Scientist: The site on our target, prebacteriocin, features a helical tyrosine whose ring offers a surface to pack against and whose hydroxyl can hydrogen-bond.

The target sequence is: MTEENSEILLNKMSKAYMDPEVEKIPELKKILLKHASELNENMSYIQVVTGLSNEISAYYLKHHSIPESVLNVYNHIKSEVRSGKIDADEMRKHALAAGILSFPINFGSL

The starting binder is: SKKEREKLIKEVKKLTKKVLKKHGIEGLSDDEIAEAAAQFLYIYGGNIGTPIELMTEEELKEAIEVYKKYLNQ

The two are predicted to dock like this:
């Protein structure tokens, strides 16, 4: 069951949403709101964290900076994967299905 | 340390270019190389697409080992 994970993640997302630094960045507010809504509407936890982590990563790659509160959200998801609470192979499958892993080379042999 | 991290990041980028060249790809920008690294490590390293500049020193060392295994097979 993922209720504990959802509550902790939602709490961190709420803190990031209220961060004055994030308040000035509509793109990040939209990302946080979208994925919080998905959790509240019973989208699967792994689908939500796959999309959320991707959008945060993409934001950093584009802007080369990220508010610490948003980084805390990102690092929480990363810690769940590193600890095995989230199955990394399942997350990769969701990323592929969502078109997130669409680099122009097939690195091949998955 | 910060200098150690910078060295590790440079090594990951170097290894990424090597993988790309093995697949016939050269001439990518620094940002494109970073994106390729994130995708490669998502596939082979169990990462979640983390930009290499946001990776810890431990994660960077793990990533280097993933690249070495891939290139040495």
């Amino acid at each position: 069951m993922t209720e504990e994970n959802s509550e902790i993640l939602l709490n961190k997302m709420s803190k990031a949403y209220m961060d004055p630094e994030v308040e000035k960045i509509p793109e990040l507010k939209k990302i946080l709101l979208k994925h919080a809504s998905e959790l509240n509407e019973n989208m699967s936890y792994i689908q939500v964290v796959t999309g959320l982590s991707n959008e945060i990563s993409a934001y950093y790659l584009k802007h080369h900076s990220i508010p610490e509160s948003v980084l805390n959200v990102y690092n929480h998801i990363k810690s769940e994967v590193r600890s095995g609470k989230i199955d990394a192979d399942e997350m990769r499958k969701h990323a592929l299905a969502a078109g997130i892993l669409s680099f122009p080379i097939n690195f091949g042999s998955l | 340390s910060k200098k150690e991290r910078e060295k590790l990041i440079k090594e990951v980028k170097k290894l990424t270019k090597k993988v790309l060249k093995k697949h016939g790809i050269e001439g990518l920008s620094d940002d494109e190389i970073a994106e390729a690294a994130a995708q490669f490590l998502y596939i082979y390293g169990g990462n979640i697409g983390t930009p290499i500049e946001l990776m810890t020193e431990e994660e960077l060392k793990e990533a280097i080992e993933v690249y070495k295994k891939y290139l040495n097979q």

How should I read the results?

Colleague: Every structure and outcome here is computed, and no binding has been measured. That tyrosine is the target's Tyr74, which meets the loop between the binder's second and third helices. Each mutant is compared with the working design, the best binder so far.

Scientist: Take L20F with E59A. Binder Leu20, in the first helix, rests on target Phe103 and Phe107, while Glu59, in the third, forms salt bridges with target Lys78 and Arg82. Does the pair help or hurt?

Colleague: It hurts the prediction badly, leaving no reliable pose. Alanine cannot pair with those positive charges, and phenylalanine may crowd its neighbours. Either could be responsible.

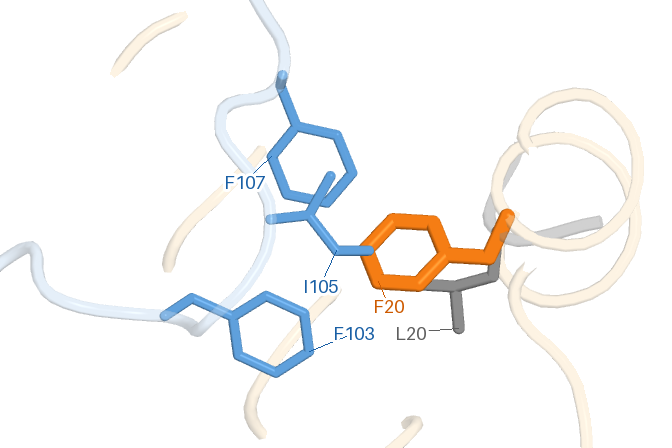
L20F is laid onto the earlier design's pose near target Phe103, Ile105 and Phe107, with the old side chain gray, the new one orange and target residues blue. Only one of the repeated predictions is pictured each time, with dashes for its possible hydrogen bonds; the text follows the consensus of the predictions, so the two can differ.

Scientist: Binder Gln39, in the second helix, touches target Phe103 and hydrogen-bonds to its backbone. Loop residue Pro51 lies against target Ser57, Tyr60 and Leu61. Is Q39W with P51Q a downgrade?

Colleague: Yes, a large predicted downgrade, with no trustworthy placement. Tryptophan is much bulkier than glutamine, and losing proline may loosen the loop.

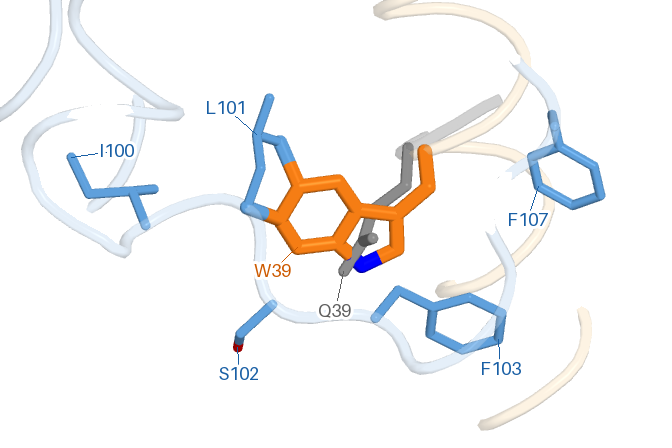
Q39W is shown with target Ile100, Leu101, Ser102, Phe103 and Phe107.

Scientist: Consider Y44F with L54F. Binder Tyr44 hydrogen-bonds to the backbone of target Phe107, and loop residue Leu54 contacts target Tyr60 and Leu71. Up, down or flat?

Colleague: Far down in the prediction, and the binder's position becomes uncertain. One mutation removes a hydrogen-bonding hydroxyl, and the other puts a rigid ring where leucine fitted. Their effects cannot be separated.

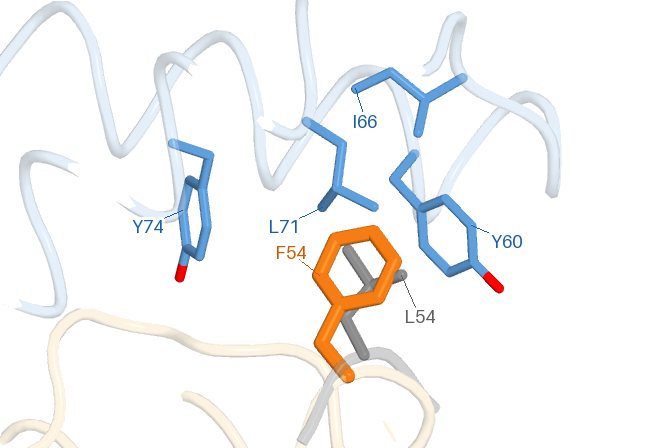
L54F is shown with target Tyr60, Ile66, Leu71 and Tyr74.

Scientist: Binder Ala34, in the second helix, has no consistent target contact. Is A34Q predicted to bind more tightly?

Colleague: Yes, more tightly, so it becomes the working design. Gln34 reaches target Leu61, and binder Asp31 gains a hydrogen bond to target His64. The longer side chain plausibly extends the interface along this edge.

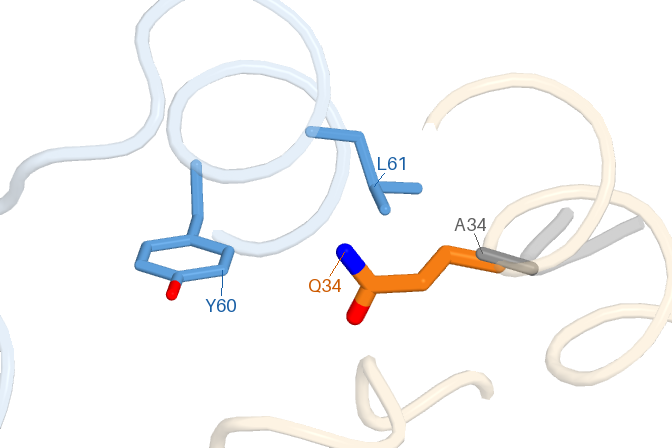
A34Q is shown with target Tyr60 and Leu61.

Scientist: In the binder's loop, Gly46 grazes target Ala88, and Leu54 sits against target Tyr60 and Leu71. Does G46P with L54D help or hurt?

Colleague: It hurts greatly in the model, which finds no dependable pose. Proline restricts a backbone that glycine left flexible, and aspartate brings charge to a hydrophobic patch. Both are plausible causes.

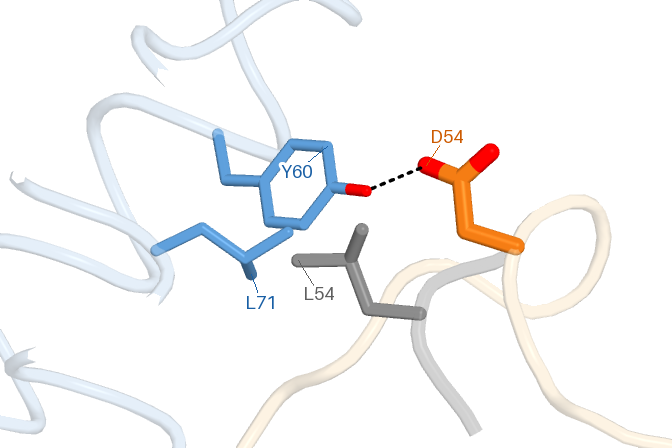
L54D is shown with target Tyr60 and Leu71.

Scientist: Neither binder Arg5, in the first helix, nor Asn47, in the loop, steadily touches the target. Should R5K with N47G count as a downgrade?

Colleague: No, a predicted upgrade, and both carry forward. The new residues make no steady contact either. Binder Ile43 now meets target Leu101, while Gln34 leaves target Leu61. Glycine might ease the loop's turn, but the contacts don't establish a reason.

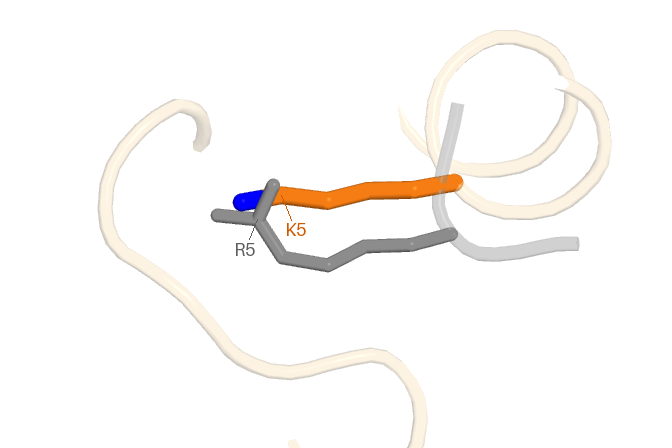
R5K is shown with no target residue close enough to draw.

Scientist: Binder Ile48, in the loop, nestles among target Tyr74, Lys78, Val81 and Met91. Does I48N send predicted binding up, down or leave it flat?

Colleague: Down. Of those partners, Asn48 keeps only Met91. New hydrogen bonds appear elsewhere, including from binder Leu54's backbone to target Lys78, but apparently don't compensate. A polar amide probably suits this largely nonpolar pocket poorly.

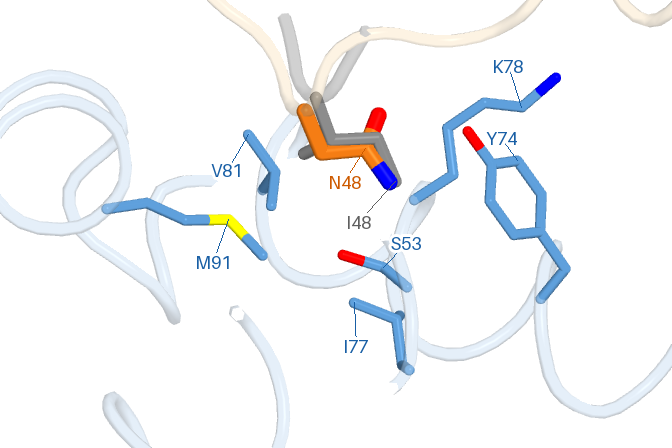
I48N is shown with target Ser53, Tyr74, Ile77, Lys78, Val81 and Met91.

Scientist: What about I48V at that pocket, together with I43L, where the binder's second helix touches target Leu101? Tighter than the working design?

Colleague: No, it is predicted to bind much less tightly. Leu43 keeps its partner, but Val48 no longer reaches target Tyr74, and binder Glu35 loses contact with target Leu61. Valine may underfill the pocket, though I43L could also contribute.

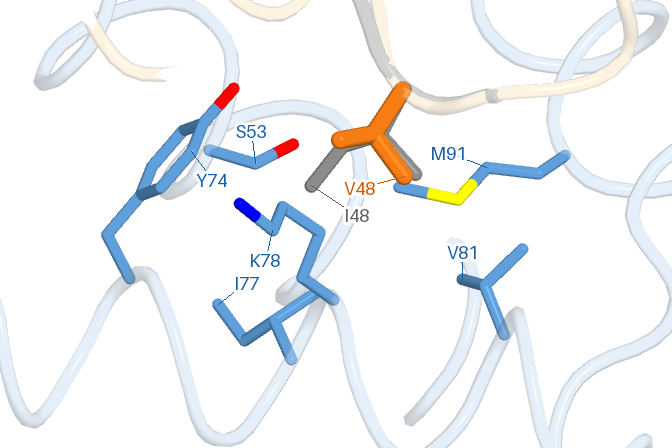
I48V is shown with target Ser53, Tyr74, Ile77, Lys78, Val81 and Met91.

Scientist: Binder His23, in the first helix, currently lacks a steady contact, and Ile43 leans on target Leu101. Does H23Q with I43E help or hurt?

Colleague: It hurts, by prediction, and the pose moves. Gln23 just brushes target Ile105. Glu43 trades Leu101 for a salt bridge with target Arg92, but also approaches the negative target Asp89. Repulsion there may offset the attraction.

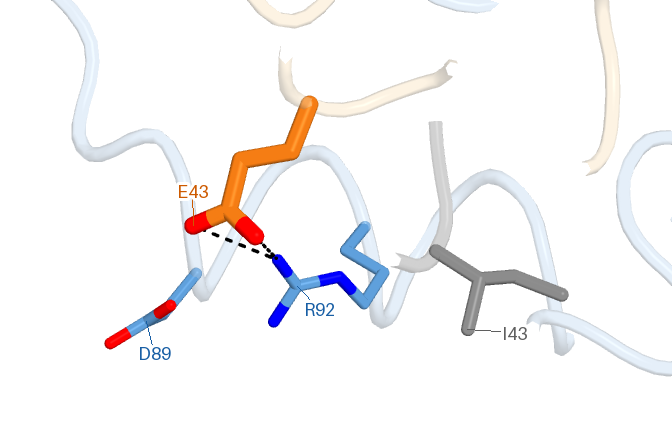
I43E is shown near target Asp89 and Arg92, with the old binder laid onto the new pose.

Scientist: Binder Thr50 lies against target Tyr74, hydrogen-bonding through both backbone and side chain. Glu53, also in the loop, touches and hydrogen-bonds to target Tyr60. Is T50I with E53R a downgrade?

Colleague: Yes, a steep one in the model. Ile50 leaves Tyr74 for target Lys78, and Arg53 scarcely reaches Tyr60. Losing the hydrogen bonds to both tyrosines probably outweighs those gained by binder Tyr42 and Gly49.

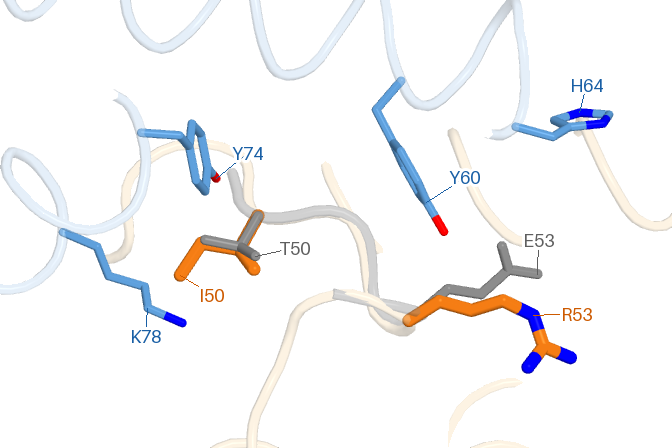
T50I and E53R are shown with target Tyr60, His64, Tyr74 and Lys78.

Scientist: Now P51D with E62D. Binder Pro51 contacts target Ser57, Tyr60 and Leu61, and Glu62, in the third helix, pairs with target Arg82. Up, down or flat?

Colleague: Sharply down, with no credible pose predicted. Asp51 brings charge to a mostly nonpolar surface, while Asp62 keeps its charge but may fall short of the arginine.

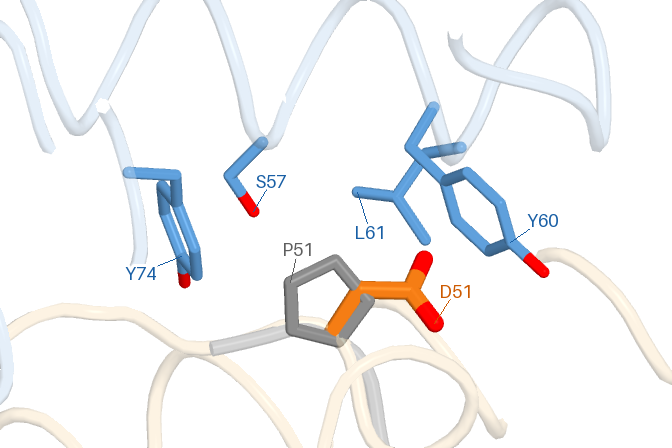
P51D is shown with target Ser57, Tyr60, Leu61 and Tyr74.

Scientist: Binder Val12, in the first helix, and Asn72, at the end of the third, have no lasting target contacts. Does V12I with N72S bind more tightly?

Colleague: Yes, more tightly in the prediction, and this becomes the working design. Neither new residue holds onto the target, and binder Ile43 loses target Leu101, so the contacts don't explain it. Better packing within the binder is one guess.

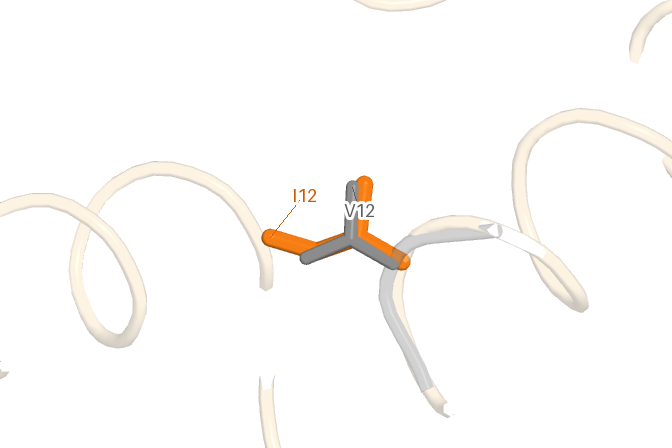
V12I is shown with no target residue near enough to draw.

Scientist: Binder Tyr42, in the second helix, lies across target Arg92, Ala95 and Leu101. Does Y42E help or hurt?

Colleague: It is predicted to hurt. Glu42 makes only glancing contact with Arg92 and leaves the other two. The ring's broad surface seems more useful here than a charge opposite to the arginine's.

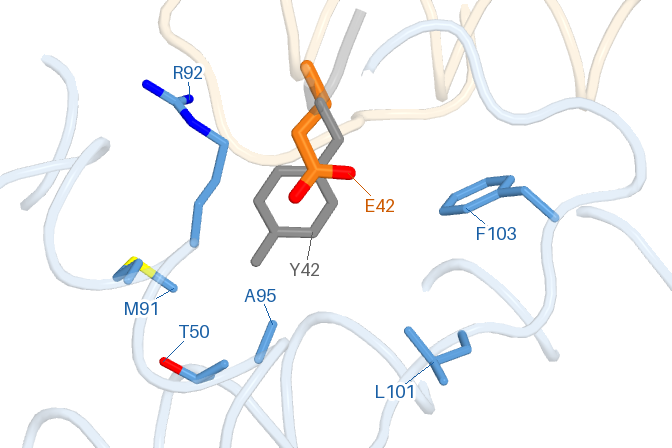
Y42E is shown with target Thr50, Met91, Arg92, Ala95, Leu101 and Phe103.

Scientist: T50L with P51Y changes both the binder threonine bonded to target Tyr74 and the proline against target Ser57, Tyr60 and Leu61. A downgrade?

Colleague: Yes, a severe predicted downgrade, without a convincing pose. Leucine lacks threonine's hydroxyl, and tyrosine lacks proline's backbone constraint. Two larger neighbours may also overcrowd this stretch.

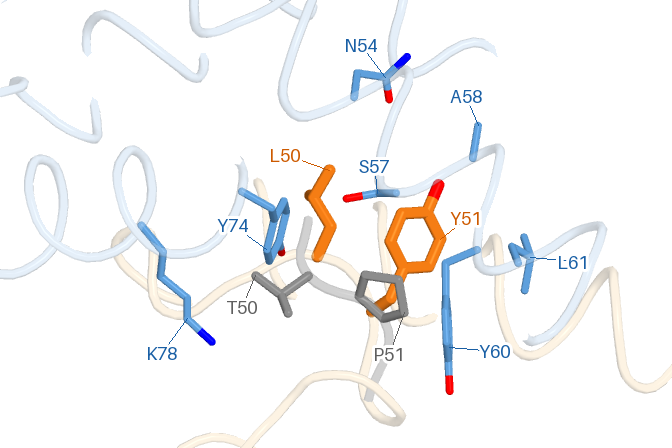
P51Y and T50L are shown with target Asn54, Ser57, Ala58, Tyr60, Leu61, Tyr74 and Lys78.

Scientist: In the binder's second helix, Asp31 hydrogen-bonds to target His64, while Phe40 now has no regular target contact. Is D31E with F40M up, down or flat?

Colleague: Well down, as the model cannot place it with confidence. The longer acid may miss the histidine, or the phenylalanine may have been supporting the binder's own fold.

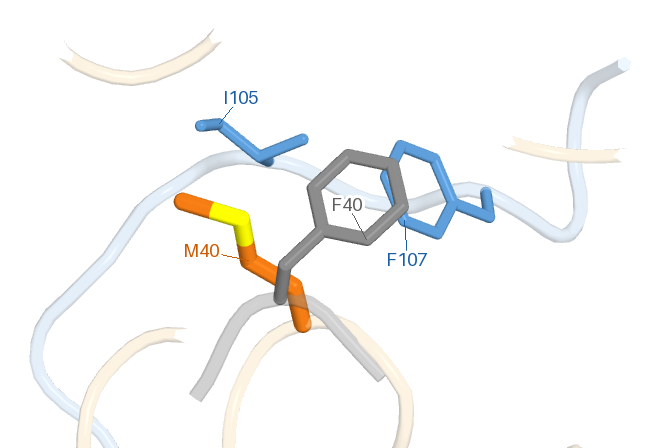
F40M is shown with target Ile105 and Phe107.

Scientist: Binder Ile48 fills its pocket of target Tyr74, Lys78, Val81 and Met91, and Thr50 bonds to that same tyrosine. Does I48P with T50V bind more tightly?

Colleague: No, it is expected to bind far less tightly. Pro48 retains only Val81 and Met91. Val50 still touches Tyr74 but makes no hydrogen bond, although binder Gly49's backbone picks one up. Valine is shaped like threonine, which hints that the hydroxyl matters, but the emptier pocket could equally be responsible.

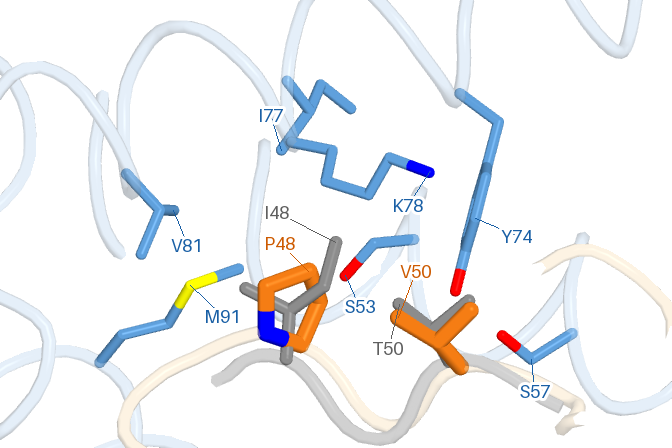
I48P and T50V are shown with target Ser53, Ser57, Tyr74, Ile77, Lys78, Val81 and Met91.

Scientist: Binder Glu35, in the second helix, rests on target Leu61, and loop residue Met55 has no stable contact. Does E35R with M55I help or hurt?

Colleague: It hurts the prediction considerably. Arg35 loses Leu61, and Ile55 only skims target Lys78. The binder shifts, gaining contacts with target Phe103 and Ile105 but losing hydrogen bonds to target His64 and Tyr60. That exchange appears unfavorable, whichever mutation drives it.

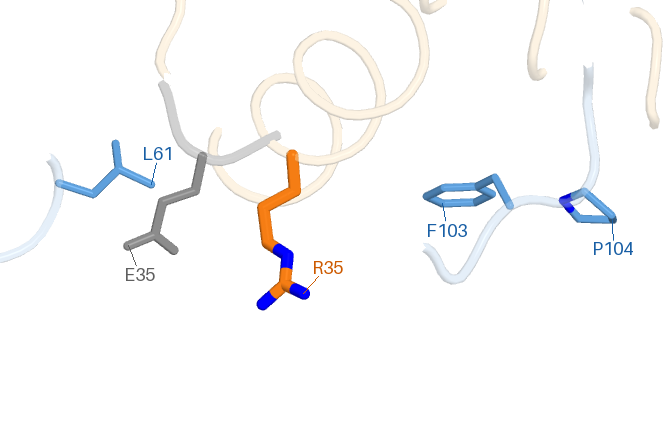
E35R is shown with target Leu61, Phe103 and Pro104.

Scientist: Suppose P51D, at the binder's contact with target Ser57, Tyr60 and Leu61, comes with E62K, at its salt bridge to target Arg82. Is that a downgrade?

Colleague: Yes, a major one in the prediction, with a displaced pose. Asp51 hydrogen-bonds to Ser57 but leaves Tyr60 and Leu61, and binder Thr50 loses a hydrogen bond to target Tyr74. Lys62 finds no steady partner, as might be expected of a positive charge near arginine.

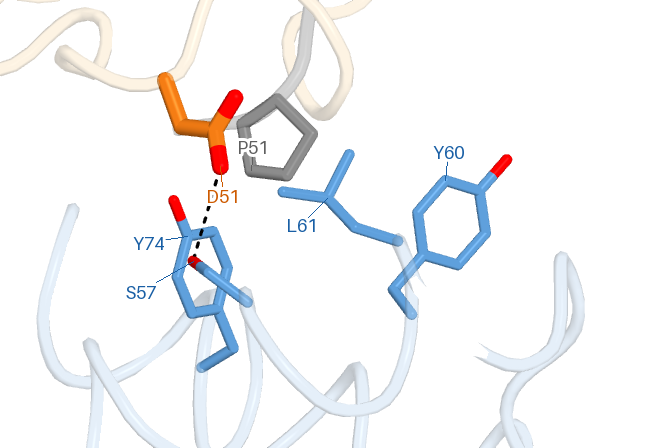
P51D is shown with target Ser57, Tyr60, Leu61 and Tyr74.

Scientist: Which design comes out best overall?

Colleague: The one carrying A34Q, R5K, N47G, V12I and N72S. It is predicted to be far better than the start, with a confidently modelled interface.

Its sequence is: SKKEKEKLIKEIKKLTKKVLKKHGIEGLSDDEIQEAAAQFLYIYGGGIGTPIELMTEEELKEAIEVYKKYLSQ

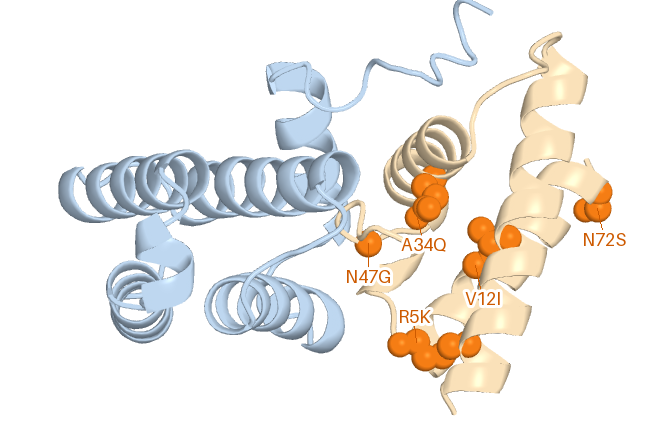
The final complex has the target in pale blue, the binder in pale orange and side chains that differ from the start as orange spheres.

Scientist: So what does this target want from a binder?

Colleague: The predictions favor hydrophobic side chains at two binder positions, where single mutations give the clearest evidence: Ile48 among target Tyr74, Lys78, Val81 and Met91, and the ring of Tyr42 across target Arg92, Ala95 and Leu101.

Paired mutants suggest, less certainly, keeping the rest of the loop: Thr50 hydrogen-bonding to target Tyr74, compact Pro51 against target Tyr60 and Leu61, Glu53 bonding to Tyr60, and Leu54 against target Tyr60 and Leu71. Binder Glu58, Glu59 and Glu62 supply negative charge for target Arg82, with Glu59 also reaching Lys78. At the edges, binder Asp31 bonds to target His64, Gln39 to the backbone of target Ile100, and Val19 and His23 cover target Phe107.

The favorable mutations all come at positions that had no steady target contact, though changing such positions is no guarantee. The predictions favor exploring there, while avoiding polar or smaller residues in the Ile48 pocket, an acid in place of Tyr42, added bulk or charge at the loop's close contacts, and loss of the acids facing target Arg82.